# Mutating a minibinder against a Lewinellaceae four helix bundle protein

Target, the four helix bundle protein: MTADQLEARLIMFGVNCTLLTRRLPIEQYYDAKNAAHQLVRSASSPGFHYGETRAAESSRDFLHKLKLGLKELRESRNTLRYIYYLKYLPEEDVLALIRESTELIAIFTSSAKKVQMKMAS

Starting binder, 66 residues: MIAALKDFQRKVKNGEFKSAKELDDYFKKLYERALKEIDDSEKPKKLFMENLLMYIKLRSKLRAQE

In silico complex, binder last:
Amino acid sequence: MTADQLEARLIMFGVNCTLLTRRLPIEQYYDAKNAAHQLVRSASSPGFHYGETRAAESSRDFLHKLKLGLKELRESRNTLRYIYYLKYLPEEDVLALIRESTELIAIFTSSAKKVQMKMAS
Amino acid sequence: MIAALKDFQRKVKNGEFKSAKELDDYFKKLYERALKEIDDSEKPKKLFMENLLMYIKLRSKLRAQE
């Protein structure tokens, strides 16, 4: 997978999470409103910051920005898991995004490890 | 929303973006609008994904010229 493809995938993850939150009963339930707000913030961030990550000035800068994105991806997955257990939405729709976040986390984790190994050599 | 997405494609084909900054500023506005207006239907999402790939590719080209 190219860096261009990964950037597009991250941005679409943010879009898909945002579209999911529109289906939560945010007018009726505080937990739904709170989860929607948290997910939109955390899921929209990695895609738009990955463009800056790709333009990083050094390996240290690149690694730092990767780790910030990784933190946001993990927060997104945790919020999606929370939404799953609230049971407001079809299980498969939420599970699909949990799986996507898990794959993106794995990609960022692998990339961070590779950069750390190169910096140590 | 579809009209705005097609307008972006037209601007790219016509070479209307002179710098990476101009492209970034335009696409940020398009993205923010898309978050508000794109519904869950397949056609608008597919068209946005096409625009996104066009944006990323053109941005790389413009940054290389700078």

The site lay on the target's helices, where A8, I11, M12, V15 and F48 formed a hydrophobic surface, bordered by polar N16 and charged D4, E7, R22, E52 and R54. The binder faced it with helices 2 and 3 and the loop between them.

All structures and binding effects were computed with a model, not measured. Each variant was made from, and compared with, the running best, initially the starting design.

## D39H + F48G

The binder's loop residue D39 grazed target L19, while its F48, in helix 3, rested on target M12. With both mutations present, the predicted hold loosened sharply, and no reliable pose emerged. Glycine removes a hydrophobic ring and destabilizes helices, a plausible cause, though D39H may have contributed.

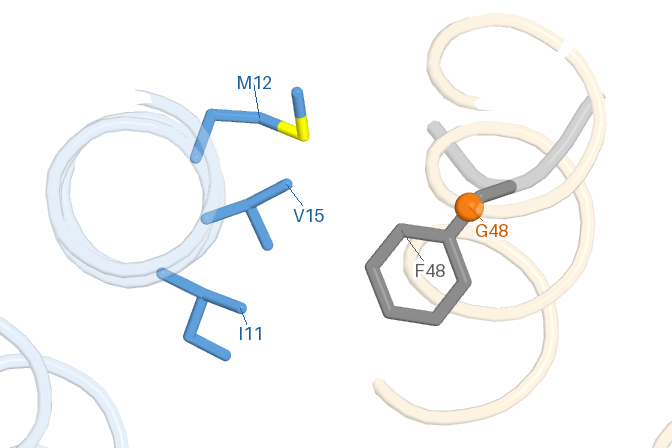
F48G, with the old side chain gray, the new residue orange and target I11, M12 and V15 blue. In every panel, a dashed line is a polar contact in that particular model; only those that persist from model to model count as bonds in the text.

## F48Y

This mutation added a hydroxyl to the binder ring that lay against target M12. The takeaway was that predicted binding deteriorated greatly. The binder could not be placed confidently, perhaps because these hydrophobic surroundings offered the hydroxyl neither room nor a hydrogen-bond partner.

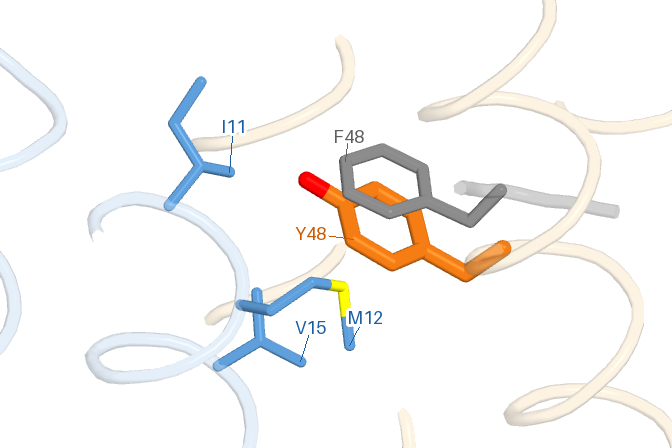
F48Y beside target I11, M12 and V15.

## R59W

Binder R59, in helix 3, formed a salt bridge with target E7 but sat near the like-charged target R54. When it came to R59W, modelled binding got much worse, leaving the pose uncertain. Losing the bridge probably cost more than relieving the repulsion gained.

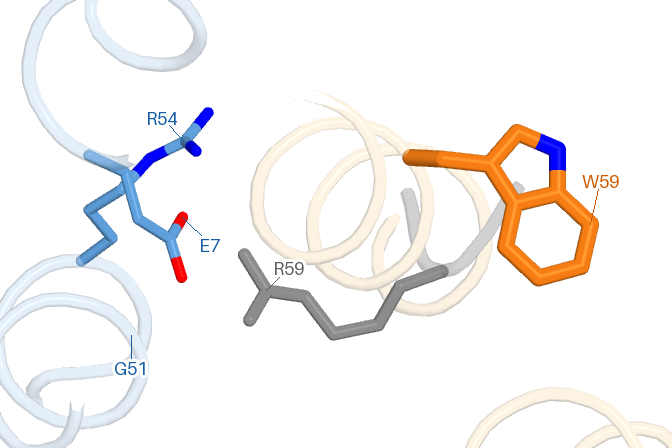
R59W laid onto the earlier pose, with target E7, G51 and R54.

## I56P

Binder I56, in helix 3, lay against target D4, E7 and A8. Once proline was present, the expected grip slackened drastically, with no dependable pose. Proline lacks the backbone NH that a helix needs, so it may have distorted this contact helix.

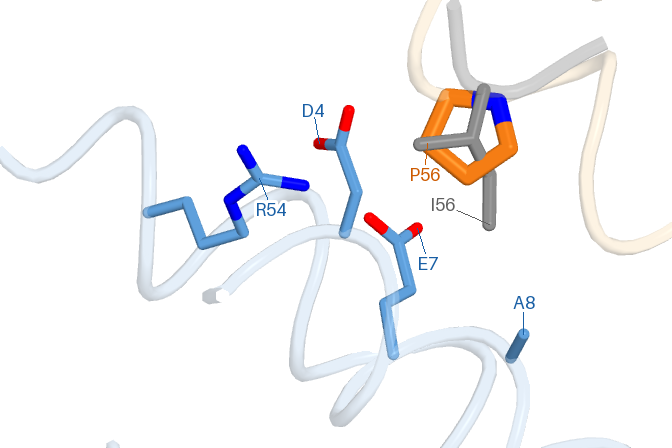
I56P laid onto the earlier pose, with target D4, E7, A8 and R54.

## R59Y + R63S

Two arginines of binder helix 3 were replaced: R59, paired with target E7, and R63, which brushed target G51. The upshot was that computed binding deteriorated. The new contacts were unresolved; the lost salt bridge was again a suspect, although neither mutation was tested alone.

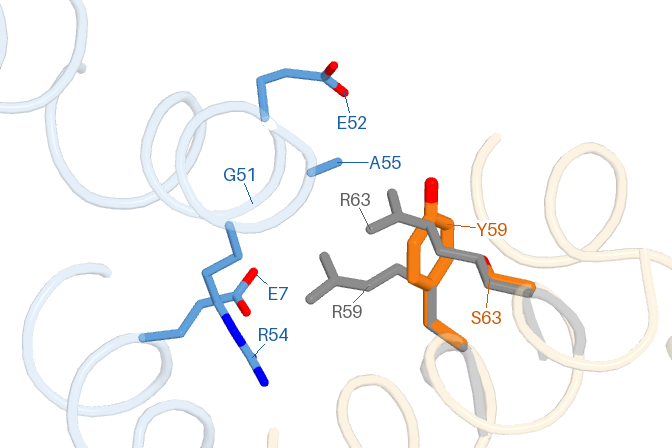
R59Y + R63S laid onto the earlier pose, with target E7, G51, E52, R54 and A55.

## L35V

Binder L35, in helix 2, touched target V15 and T18, and its backbone hydrogen-bonded to target R22. As for L35V, predicted binding stayed about where it was, and the running best kept leucine. Valine retained the hydrogen bond without the packing, suggesting that those side-chain contacts were dispensable.

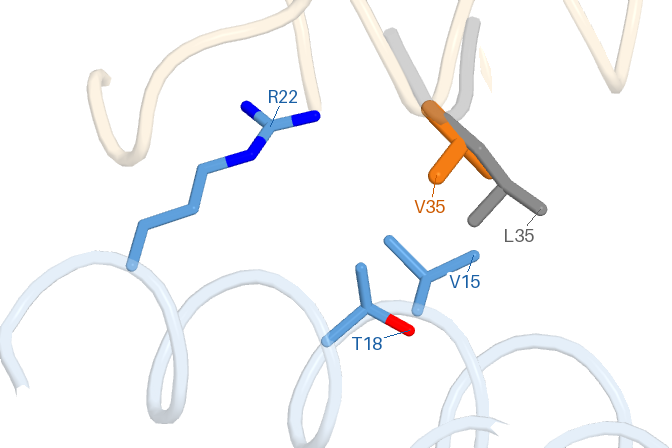
L35V beside target V15, T18 and R22.

## L35A

Alanine cut the same binder side chain, next to target V15 and T18, to a methyl group. With L35A in place, the modelled hold loosened, and the pose was doubtful. Since valine had shed that packing harmlessly, alanine may instead have been too small to support the binder's own structure.

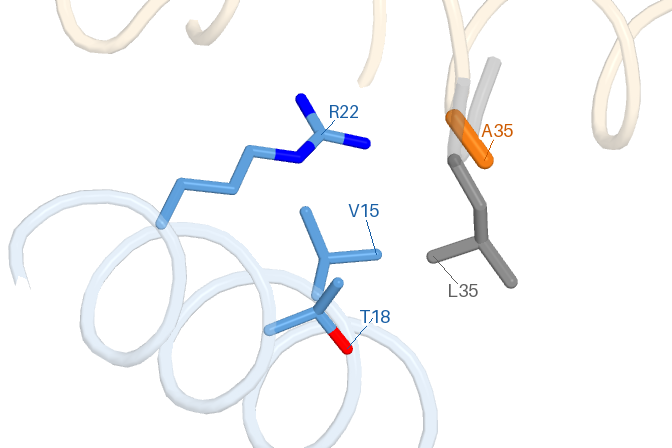
L35A beside target V15, T18 and R22.

## L35Y

Tyrosine put a large ring where binder L35 met target V15 and T18. The takeaway here was weaker predicted binding. No trustworthy pose showed why, but the three substitutions together suggested a space suited to a medium, branched hydrophobic side chain.

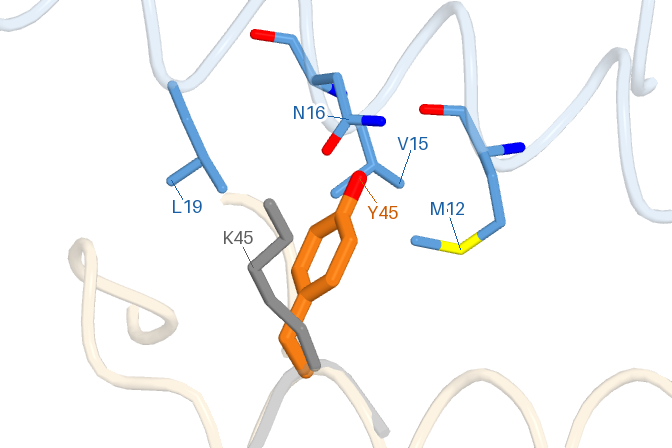
L35Y among target residues including V15, T18, R22 and S44.

## K45Y

Binder K45, in helix 3, hydrogen-bonded to target N16 and leaned on target L19. When it came to K45Y, computed binding got worse, without a clear pose. A rigid ring probably could not reach N16 as flexible lysine had.

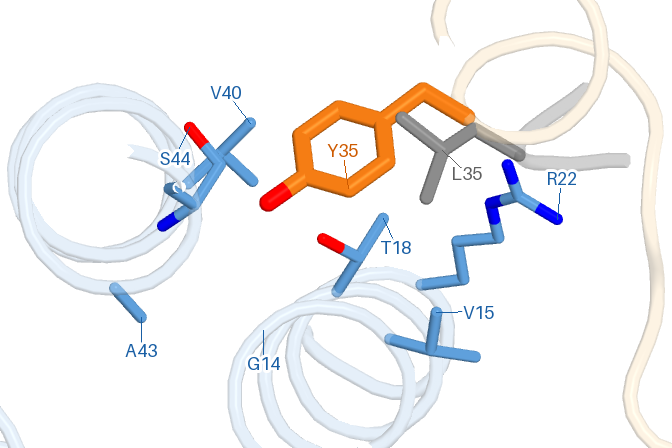
K45Y laid onto the earlier pose, with target M12, V15, N16 and L19.

## A34D + E37D

Binder A34 and E37, late in helix 2, both made glancing contact with target R22. Given two aspartates there, the predicted hold loosened severely, and placement became unreliable. Aspartate is a poor helix former, so the pair may have unsettled the backbone facing R22, despite the complementary charge.

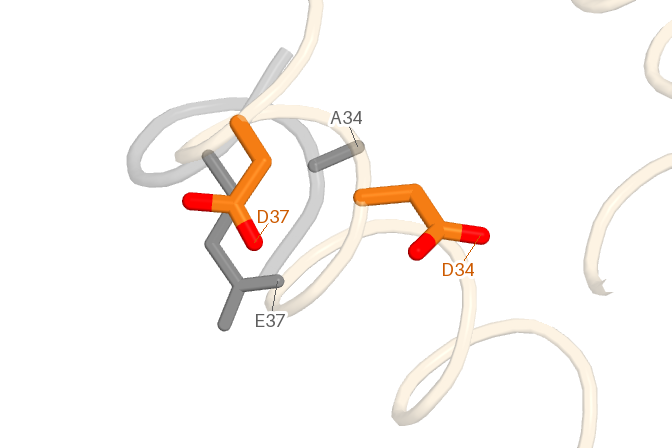
A34D + E37D, with no target residue near enough to be drawn.

## I38L + L53F

The backbone of binder loop residue I38 hydrogen-bonded to target R22, and binder L53, in helix 3, touched target A8. The upshot was that predicted binding improved, making this variant the running best.

Both new residues kept those contacts. Elsewhere, binder K28 gained packing against target F48, binder Y31 a hydrogen bond to the backbone of target S44, and binder F48 contact with target I11. The pair may have reseated the binder, though neither mutation could be credited alone.

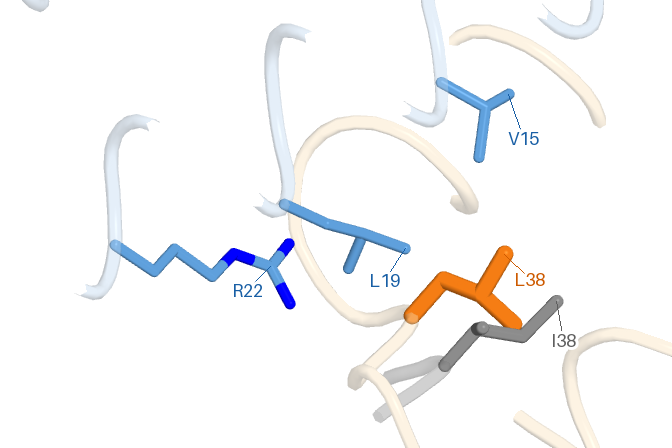
I38L beside target V15, L19 and R22.

## L38E

The binder's new L38 held target R22 through its backbone. As for L38E, modelled binding got far worse, with no convincing pose. Glutamate might have paired with arginine, but the loop probably needed a hydrophobic side chain to keep its shape.

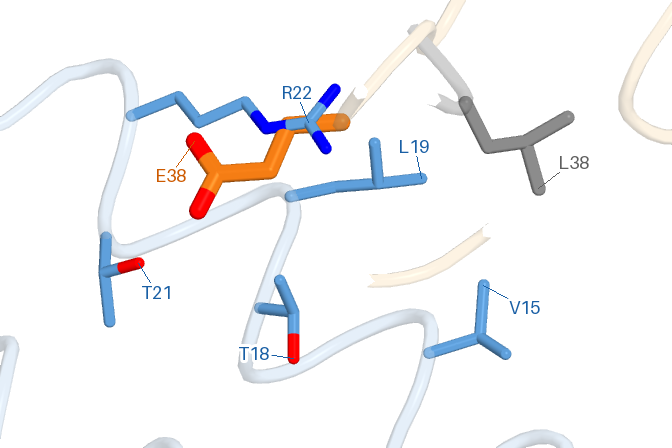
L38E laid onto the earlier pose, with target V15, T18, L19, T21 and R22.

## L52A

Binder L52, midway along helix 3, pressed against target A8, I11 and M12. With alanine present, the predicted hold tightened greatly, and this variant became the running best. A52 kept only the contact with I11, so the contacts did not explain the gain. Possibly leucine had been too bulky for the helices to settle together.

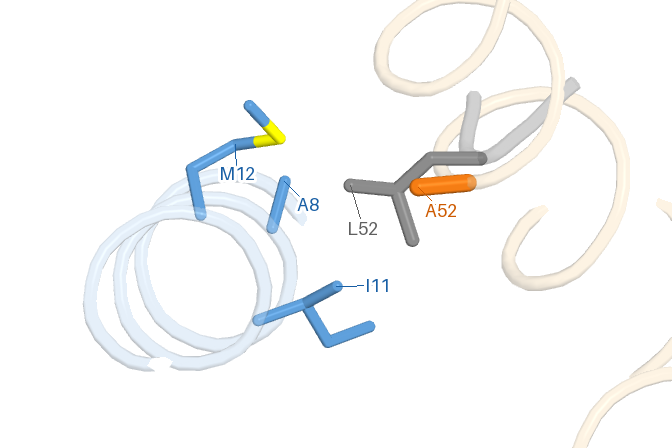
L52A beside target A8, I11 and M12.

## F48M + R59H

Binder F48 now nestled among target I11, M12 and V15, while binder R59 still paired with target E7. The takeaway for this pair was a steep decline in computed binding, with the pose unresolved. Losing the phenyl ring, the salt bridge or both could have been responsible.

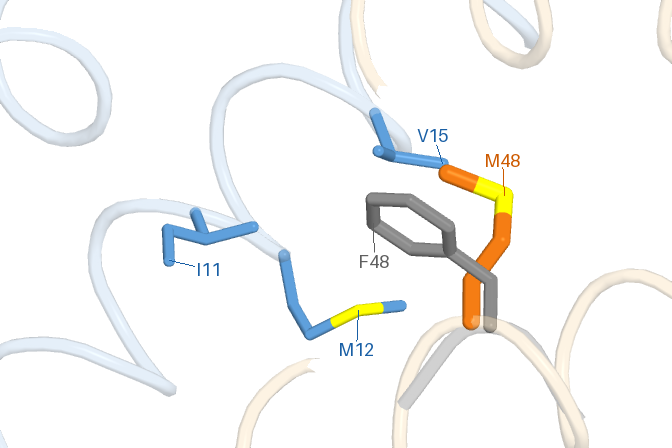
F48M laid onto the earlier pose, with target I11, M12 and V15.

## K57H + R59D

In binder helix 3, K57 skimmed target D4 and R59 bridged to target E7. When it came to these mutations, expected binding got much worse, and no credible pose remained. Aspartate could have repelled E7, in keeping with every replacement of R59 faring poorly, but the share of K57H was unknown.

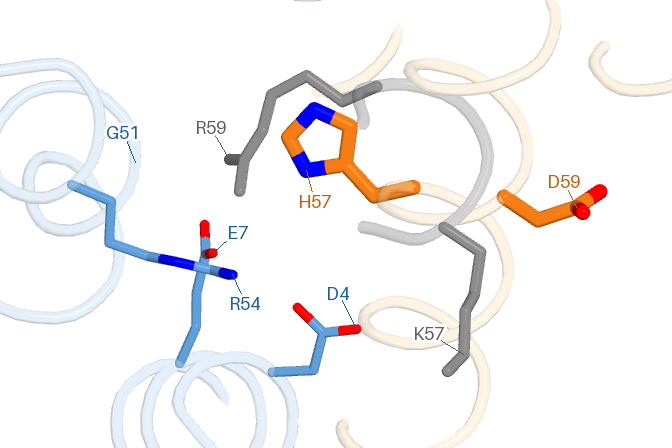
K57H + R59D laid onto the earlier pose, with target D4, E7, G51 and R54.

## D24T + M49Q

Binder D24, in helix 2, sat near the similarly negative target E52, and binder M49, in helix 3, touched target M12. With both mutations present, the modelled hold tightened, giving a new running best.

T24 made no steady target contact, and Q49 still touched M12. Binder F27 and R63 gained packing against target F48 and A55, respectively, while binder E32 lost it with target F48, and binder L35 with target V15 and S44. Relief of charge repulsion was a plausible reason, though the mutations were never separated.

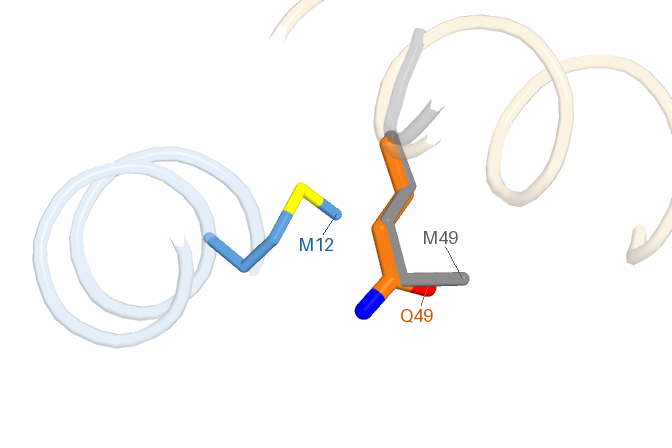
M49Q beside target M12.

## F27R + L38M

Binder F27, in helix 2, rested on target F48, and the backbone of binder L38 bonded to target R22. The upshot was that predicted binding deteriorated greatly, so neither mutation was kept.

M38 preserved the backbone bond, but R27 only grazed target I11. Binder Y31 lost its hydrogen bond to target S44, and binder K45 and F48 lost packing with target M12 and I11, respectively. A charge replacing an aromatic contact may have disrupted the interface, though L38M could have contributed.

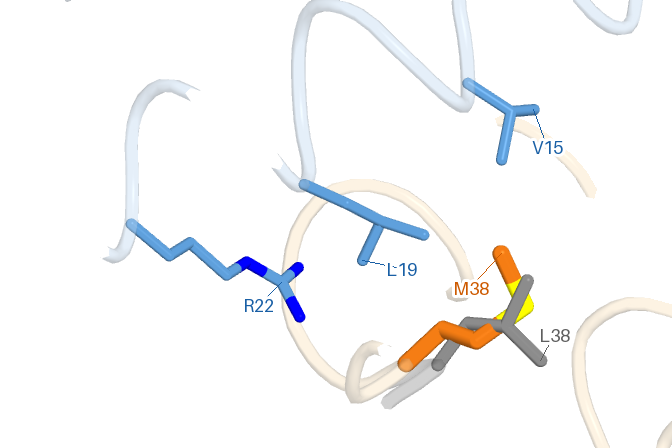
L38M beside target V15, L19 and R22.

## The final design and what the target wants

The overall best carried D24T + I38L + M49Q + L52A + L53F. Its interface was confidently modelled, and its predicted binding was far better than that of the starting design.

Final binder: MIAALKDFQRKVKNGEFKSAKELTDYFKKLYERALKELDDSEKPKKLFQENAFMYIKLRSKLRAQE

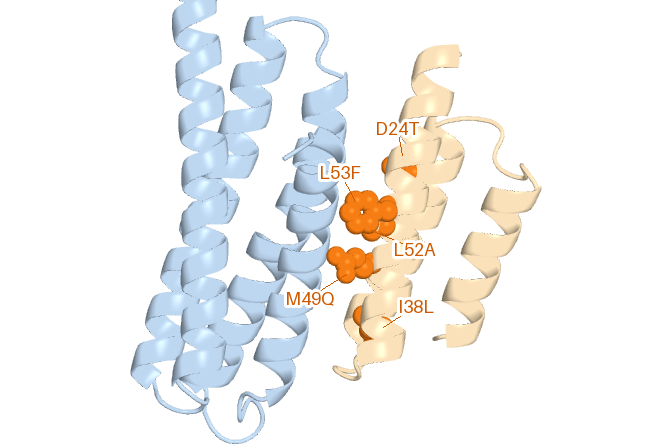
The final complex, with the target pale blue, the binder pale orange and the mutated side chains as orange spheres.

The predictions favored a closely fitted hydrophobic center. On binder helix 3, that meant phenylalanine at 48 against target I11, M12 and V15, a small alanine at 52, and isoleucine at 56 against target D4, E7 and A8. On helix 2, aromatic F27 and Y31 met target F48, with Y31 also bonding to the backbone of target S44. Binder F53, Q49 and a neutral residue at 24 suited the site, though each arrived with a second mutation.

Around the edge, they favored binder R59 paired with target E7 and binder K45 bonded to target N16. Binder K57 and R63 added salt bridges to target D4 and E52. Target R22 was held by the binder's backbone at 34, 35, 36 and 38, apparently best supported by branched hydrophobic side chains at 35 and 38.

The predictions argued against replacing binder F48 or R59, and against proline at 56, tyrosine at 45, alanine or tyrosine at 35, and glutamate at 38. Less certainly, because they came in pairs, arginine at 27 and aspartates at 34 and 37 were also disfavored.